The target is a HypC/HybG/HupF family hydrogenase formation chaperone from Mycobacterium sp.

Target sequence: MCLGIPGQVVRMLDGYNDQVALVDVVGEHRKVNVGMLPEETFAPGDWVIIHMGFVVEKTDKAGAEEAMAGLKLMGSGGGEPEGIN

Starting binder: SEEDKRILREIIRILKRLRGKSKREVKRVVREMIDFLKKNANSEYLKLGMLILKRLEKQLKKVPESEVKKTLDHYIFMLEQFLSGEFAFNQ

Predicted structure:
């Protein structure tokens, strides 16, 4: 569907109707909504793919590495034109 | 954009009115909103909104009638978080 940013779950956060996790995203801890996958569980160490602050997919380390590699290719070979205003 | 946010607000209002409707009616209206977005969503913002609605539709096919309201509330909360912008990344 869309290319996302990989992250690794740190823990679930209280007070968000079980919809929000703290996720390590490229070295920063960010709040991320996990509610699109209500049948999934999210434990510390789990790998996820994130788009616009929402988990769109649960994955594994290999899938996260593929996502990171894809983002690097977009940045070097398929980058968005900066001339669009 | 503000137009995109306005569309998302209308989707949320429609979902709220569906609380208390039959599973059949809820599924029909959710599909209609998805079809609208397929034709009109050119931004990544509305495409994510459409993905959220597609996940709602998928869940509605699995749950019994008794869980429809709870399921709607789950996705309404998510869309309200999306509208608020609290979870947007400033990478």

All structures and binding changes here are computed predictions, and none has been confirmed by measurement.

Does R55K/Q59H/E86G disrupt the binder's association with the target?

Result: No, predicted association is about the same, and the starting binder remains the reference. Lys55 rests against the target's Met36 as arginine did, plausibly because both have long hydrocarbon stems. His59 settles against target Pro38, while Gly86 gives up only glancing contacts.

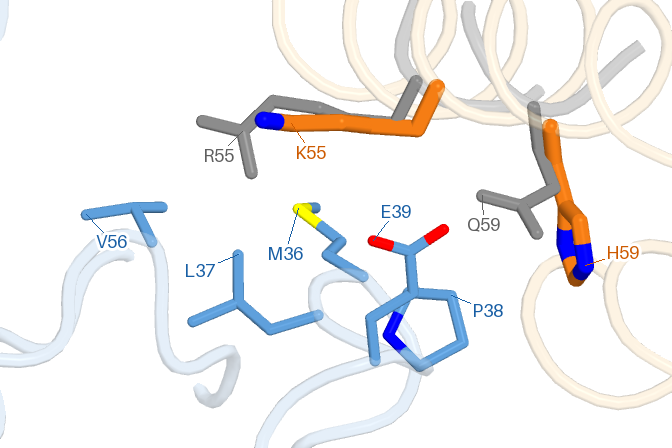
R55K and Q59H near target Met36, Pro38 and Glu39, with old side chains in gray, new ones in orange and target residues in blue. The close-ups each come from a single predicted structure, whose polar contacts are dashed; the description keeps to bonds found in a majority of the models.

Would you expect I52M to destabilise the binder–target complex?

Result: No, the complex is predicted to be stabilised. In the binder's third helix, Ile52 met only the target's Met36, whereas Met52 also reaches Phe54. The longer, flexible side chain probably covers this hydrophobic patch better. The variant becomes the reference.

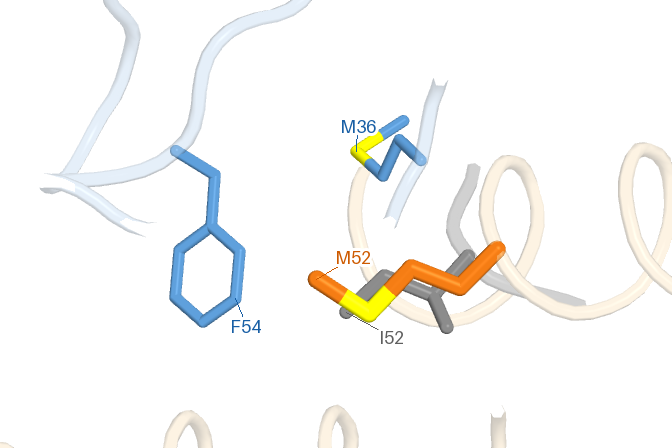
I52M beside target Met36 and Phe54.

In which direction does E44D/Y75W/F77Y push binding?

Result: Upward, in the prediction, and all three replacements are carried forward. In the fourth helix, Tyr75 merely grazed target Pro38, but the larger Trp75 lies against target Met36. Tyr77 loosens phenylalanine's contacts with target Tyr16, Asn17 and Gln19, and Asp44 stays peripheral. Elsewhere, binder Phe87 gains hydrophobic contacts while His74 loses its hydrogen bonds to Gln19. No single replacement can be credited from this variant.

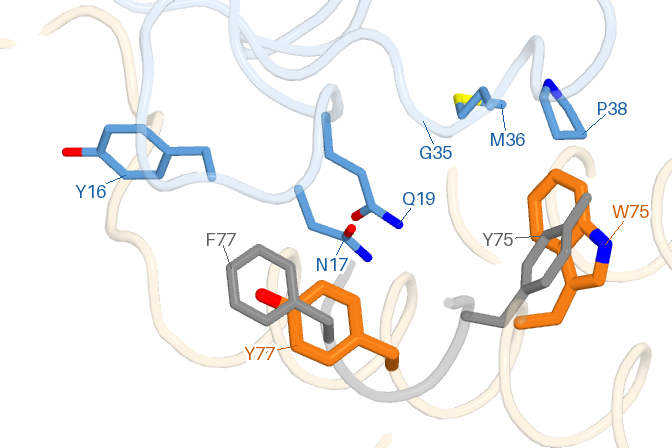
F77Y and Y75W with target Tyr16, Asn17, Gln19, Met36 and Pro38.

Would L15V/M33I be a gain or a loss for binding to the target?

Result: A predicted gain, giving a new reference. These positions, in the first and second helices, have no lasting contact with the target before or after. Binder Trp75 now also meets target Pro38, so the helices may have shifted subtly, but the contacts offer no direct explanation.

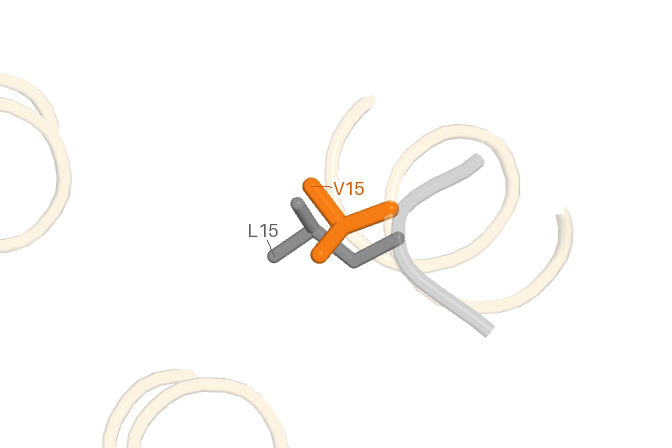
L15V, with no target residue close enough to draw.

Would Y77F strengthen how the binder grips the target?

Result: No, the modelled grip weakens, so Tyr77 stays. Either ring sits against the target's Gln19, and the contacts do not explain the difference. Since only the hydroxyl is removed, a polar tip may suit this polar target loop.

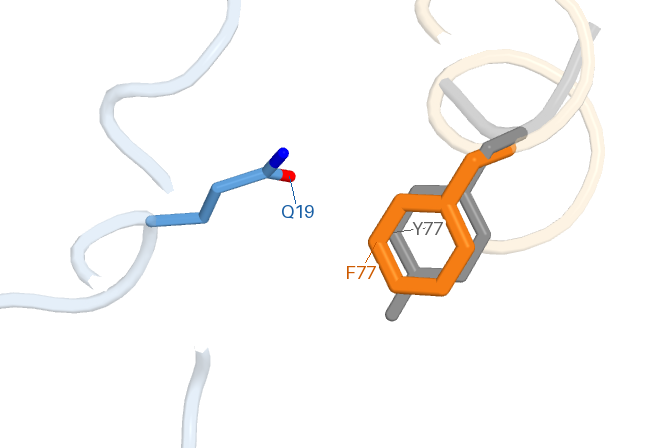
Y77F next to target Gln19.

Suppose W75Y/M78E were present. Would this binder become a poorer binder of the target?

Result: Yes, a far poorer one is predicted, and the variant is dropped. It cannot be placed reliably on the target. In the reference, Trp75 covers target Met36 and Pro38, and Met78 nestles among Asn33, Gly35, Met36 and Phe54. Burying glutamate's charge there is the likelier problem, since earlier designs accommodated Tyr75, though the replacements are not separated.

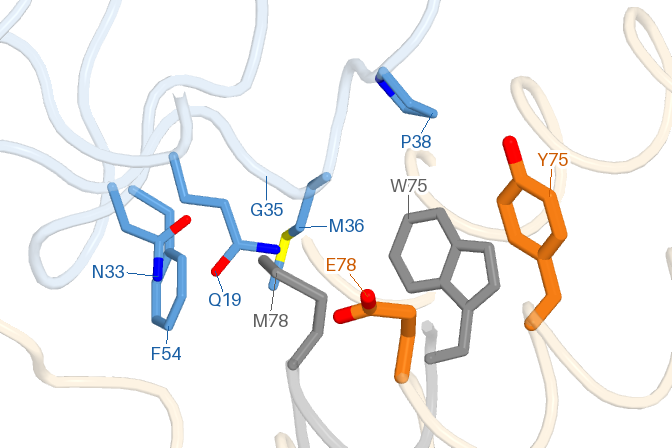
M78E and W75Y with target Asn33, Gly35, Met36, Pro38 and Phe54.

Does Y45Q/F89Q disrupt the binder's association with the target?

Result: Yes, predicted association is severely disrupted, and the reference stands. Phe89, in the binder's tail, occupies a largely hydrophobic site formed by target Val25, Arg30, Val32, Ile50 and Gly53. Polar Gln89 finds no lasting hold there. Position 45 only brushes target Met52 either way, which points to the lost ring as the probable cause.

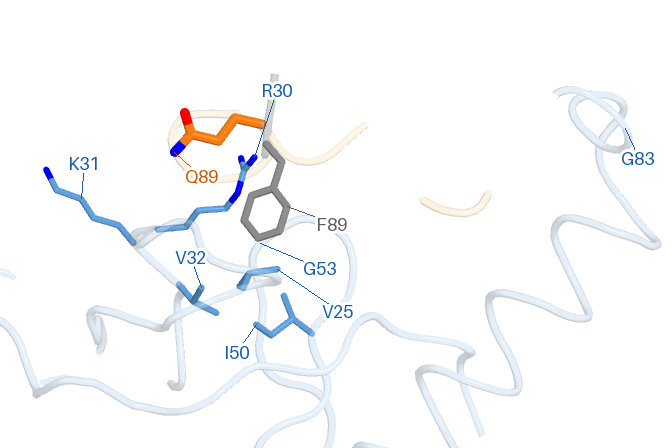
F89Q with target Val25, Arg30, Val32, Ile50 and Gly53.

Would you expect L48F/M50I/M78V to destabilise the binder–target complex?

Result: No, computed stability stays about the same, and the variant is not adopted. Phe48 keeps leucine's contacts with target Met36 and Met52 and adds His51, Phe54 and Val56. The shorter Val78 retains target Gly35 and Phe54 but loses Asn33 and Met36, while position 50 stays off the interface. A gain and a loss may be cancelling.

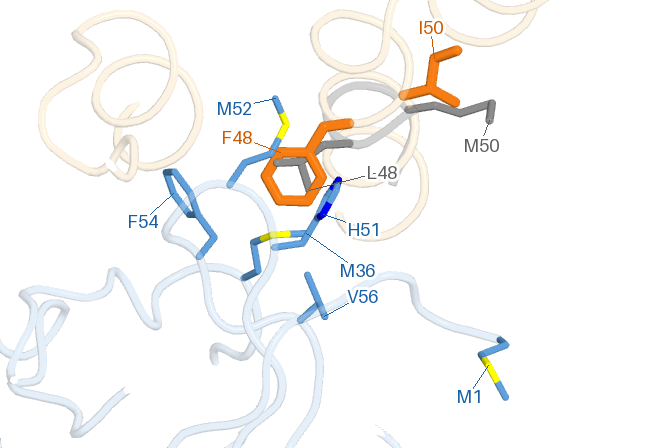
L48F and M50I, shown with target Met36, His51, Met52, Phe54 and Val56.

In which direction does Q81M push binding?

Result: Upward, according to the prediction, making this the reference. In the fourth helix, Gln81 only skimmed target Asn33 and Phe54. Met81 lies against Val20 and Asn33, and its nonpolar chain probably suits the valine better than an amide does. Binder His74 also regains its hydrogen bonds to target Gln19, although Phe82 and Phe87 shed some contacts.

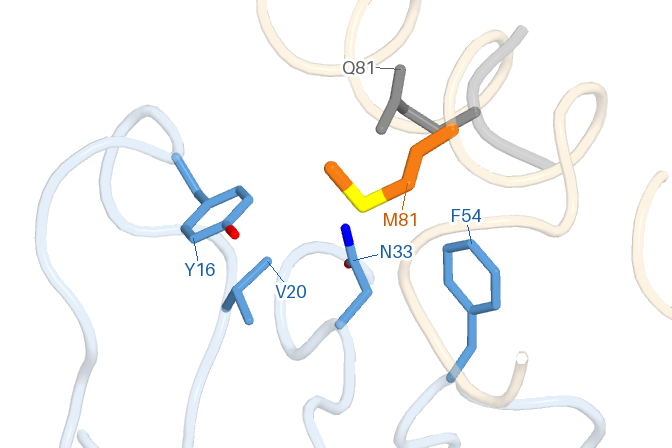
Q81M with target Tyr16, Val20, Asn33 and Phe54.

Would L51F/M78I be a gain or a loss for binding to the target?

Result: A large predicted loss, so neither is kept. Phe51 meets target Met36 and Val56 as leucine did, and Ile78 trades target Asn33 for Gln19. Nearby, binder Arg55 loses its packing against Met36, and its hydrogen bond moves from the backbone of Val56 to that of Met36. Binder Gln59 leaves target Pro38. The ring may be crowding the third helix, though this pair cannot establish that.

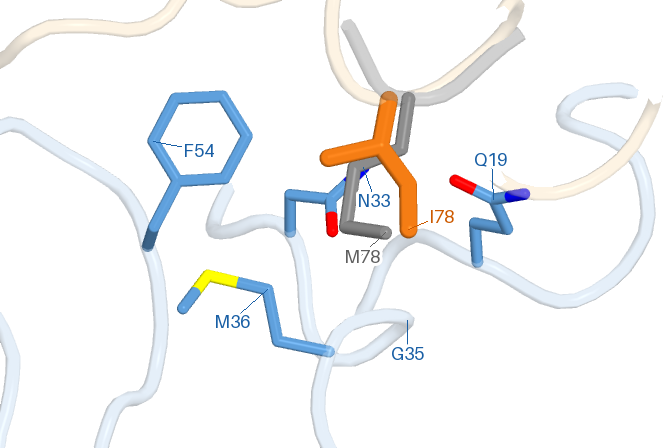
M78I with target Gln19, Asn33, Gly35, Met36 and Phe54.

Would Y77K strengthen how the binder grips the target?

Result: No, a weaker grip is predicted, and tyrosine is retained. In the current reference, Tyr77 spreads across target Tyr16, Asn17 and Gln19. Lys77 offers only a hydrogen bond to Gln19, and binder His74 loses part of its hold on that residue. Polarity alone apparently cannot replace a broad ring.

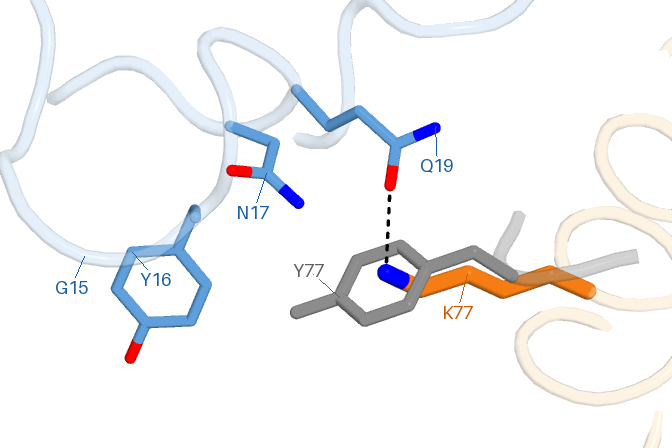
Y77K beside target Tyr16, Asn17 and Gln19.

Suppose R55F/Q59F/M78T were present. Would this binder become a poorer binder of the target?

Result: Yes, a poorer one in the prediction, leaving the reference unchanged. Phe55 touches target Met36 and Leu37 but cannot make arginine's hydrogen bond to the Val56 backbone. Phe59 extends from target Pro38 to Glu39. Thr78 hydrogen-bonds to target Gln19 but gives up Asn33 and Met36. The added rings seemingly fail to offset these losses.

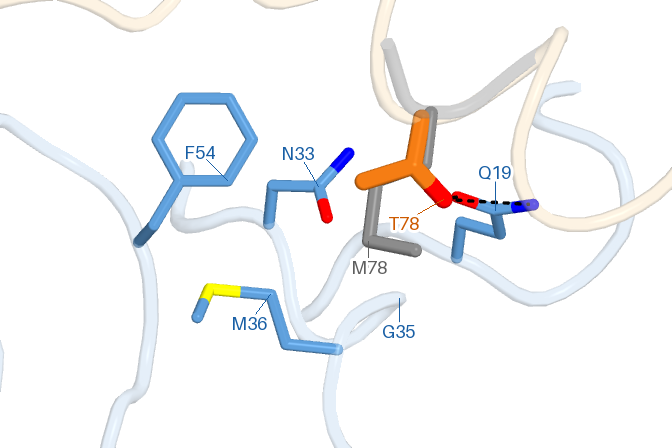
M78T with target Gln19, Asn33, Gly35, Met36 and Phe54.

Does L48R/F87M/A88S disrupt the binder's association with the target?

Result: Yes, computed association is severely disrupted, with no dependable bound arrangement, and the variant is discarded. In the reference, Leu48 sits among target Met36, His51, Met52 and Phe54, Phe87 leans on target Tyr16, and Ala88 is marginal. A charge in leucine's hydrophobic niche is the main suspect, but the tail replacements could contribute.

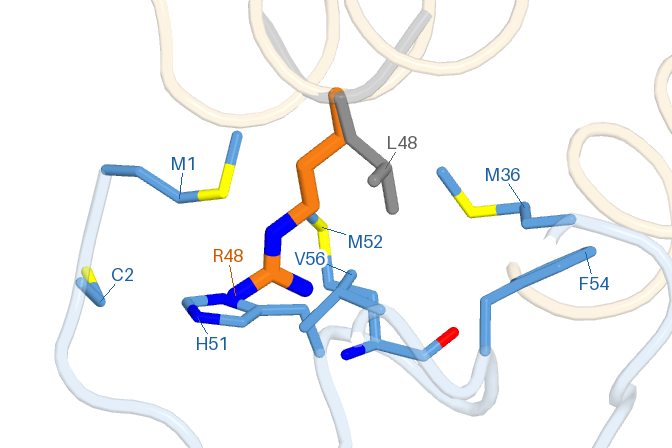
L48R, laid onto the reference's pose, with target Met36, His51, Met52 and Phe54.

Would you expect R55A to destabilise the binder–target complex?

Result: Yes, the complex is predicted to be destabilised, so Arg55 stays. Arginine lays its stem along target Met36 and donates a hydrogen bond to the Val56 backbone. Alanine scarcely reaches Met36 and loses that bond. Together with the earlier tolerance of lysine, this suggests a need for a long side chain with a polar tip.

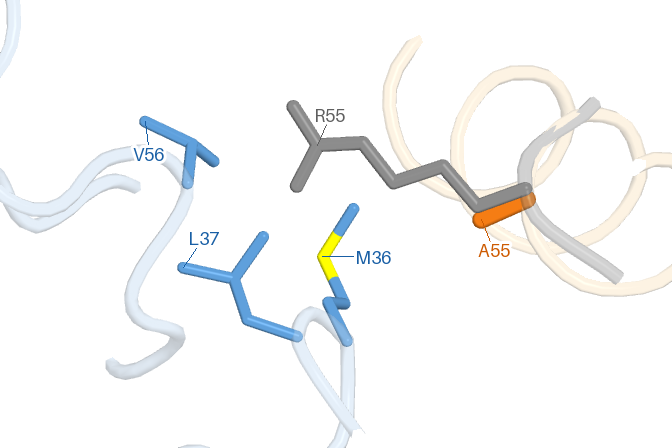
R55A with target Met36, Leu37 and Val56.

In which direction does K47R push binding?

Result: Sharply downward in the prediction, and Lys47 is kept. This third-helix lysine only grazes target Met1, and arginine makes no persistent target contact. The charge is unchanged, and the contacts do not account for so large a drop.

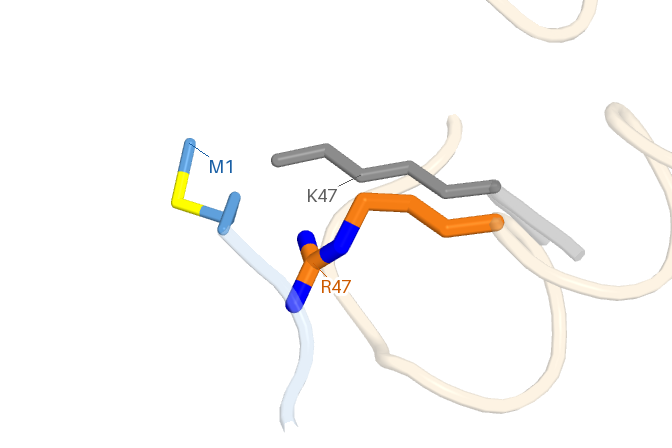
K47R near target Met1.

Would L51F be a gain or a loss for binding to the target?

Result: A large predicted loss, so Leu51 remains. The ring still meets target Met36 and Val56, but binder Arg55 loses its contacts with both, and Gln59 again leaves target Pro38. Phenylalanine probably displaces its neighbours. It could by itself account for the drop with L51F/M78I, leaving isoleucine's effect unresolved.

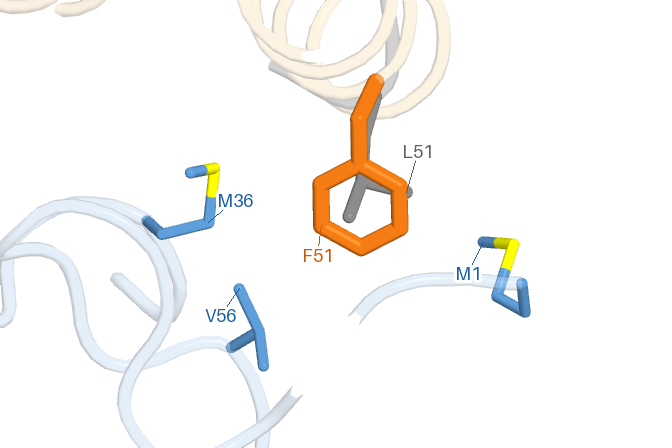
L51F with target Met1, Met36 and Val56.

Would Y77L/F82I/F89Y strengthen how the binder grips the target?

Result: No, the modelled grip is much weaker, and none is carried forward. All three positions disengage: 77 from the target's Tyr16–Gln19 loop, 82 from Phe54, and 89 from the site around Val25 and Ile50. The aliphatic residues may lack the rings' reach, and a hydroxyl may fit poorly at 89, but their effects cannot be separated.

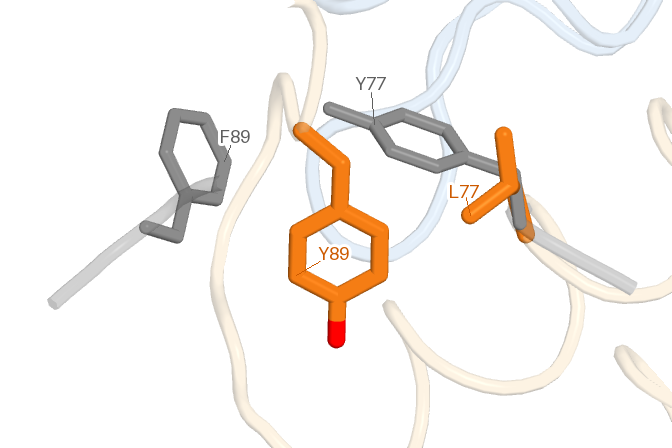
F89Y and Y77L, with the reference laid onto the variant's pose and no target residue close enough to draw.

Suppose M81L were present. Would this binder become a poorer binder of the target?

Result: Yes, a far poorer one is predicted, so methionine stays. Leu81 loses target Val20 and only skims Asn33 and Phe54, while binder His74 loosens from target Gln19. Leucine is hydrophobic too, so methionine's unbranched length is probably what matters.

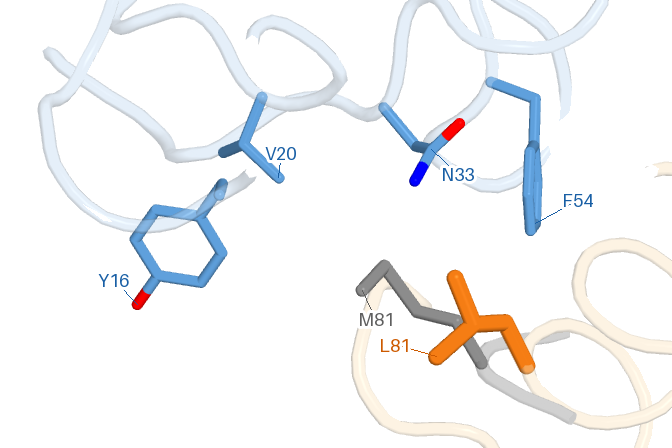
M81L with target Tyr16, Val20, Asn33 and Phe54.

The best design overall carries L15V/M33I/E44D/I52M/Y75W/F77Y/Q81M. It has a confidently modelled interface and is predicted to bind far better than the starting binder.

Final binder: SEEDKRILREIIRIVKRLRGKSKREVKRVVREIIDFLKKNANSDYLKLGMLMLKRLEKQLKKVPESEVKKTLDHWIYMLEMFLSGEFAFNQ

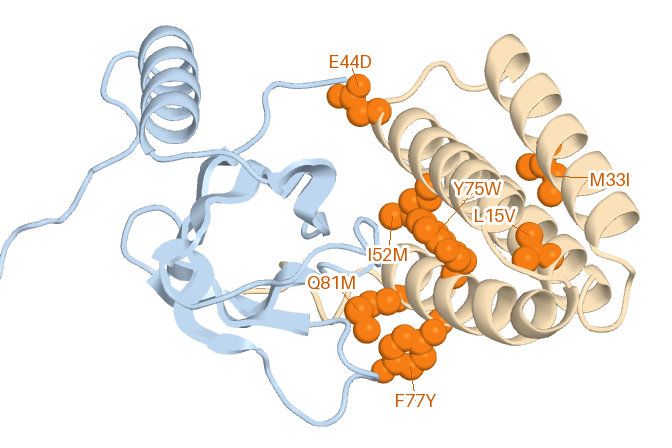
The final complex, with the target in pale blue, the binder in pale orange and side chains that differ from the start as orange spheres.

The predictions favor a binder that covers the target's Met36 and Phe54 patch with well-fitted nonpolar side chains: leucine at binder positions 48 and 51, methionine at 52 and 78, tryptophan at 75 and phenylalanine at 82. They also favor Met81 reaching target Val20, and Phe89 filling the site around target Val25 and Ile50. At the polar edges, they prefer Tyr77 against the target's Tyr16–Gln19 loop and a long, hydrogen-bonding Arg55 near target Val56. Binder His74 bonds to target Gln19 and Gly35, and Lys62 pairs with target Glu39, though neither was varied.

The predictions argue against phenylalanine at 51, leucine at 81, alanine at 55, phenylalanine or lysine at 77 and, for unclear reasons, arginine at 47. Charges at 48 or 78 and polar groups at 89 also look unfavorable, although those appeared only alongside other replacements.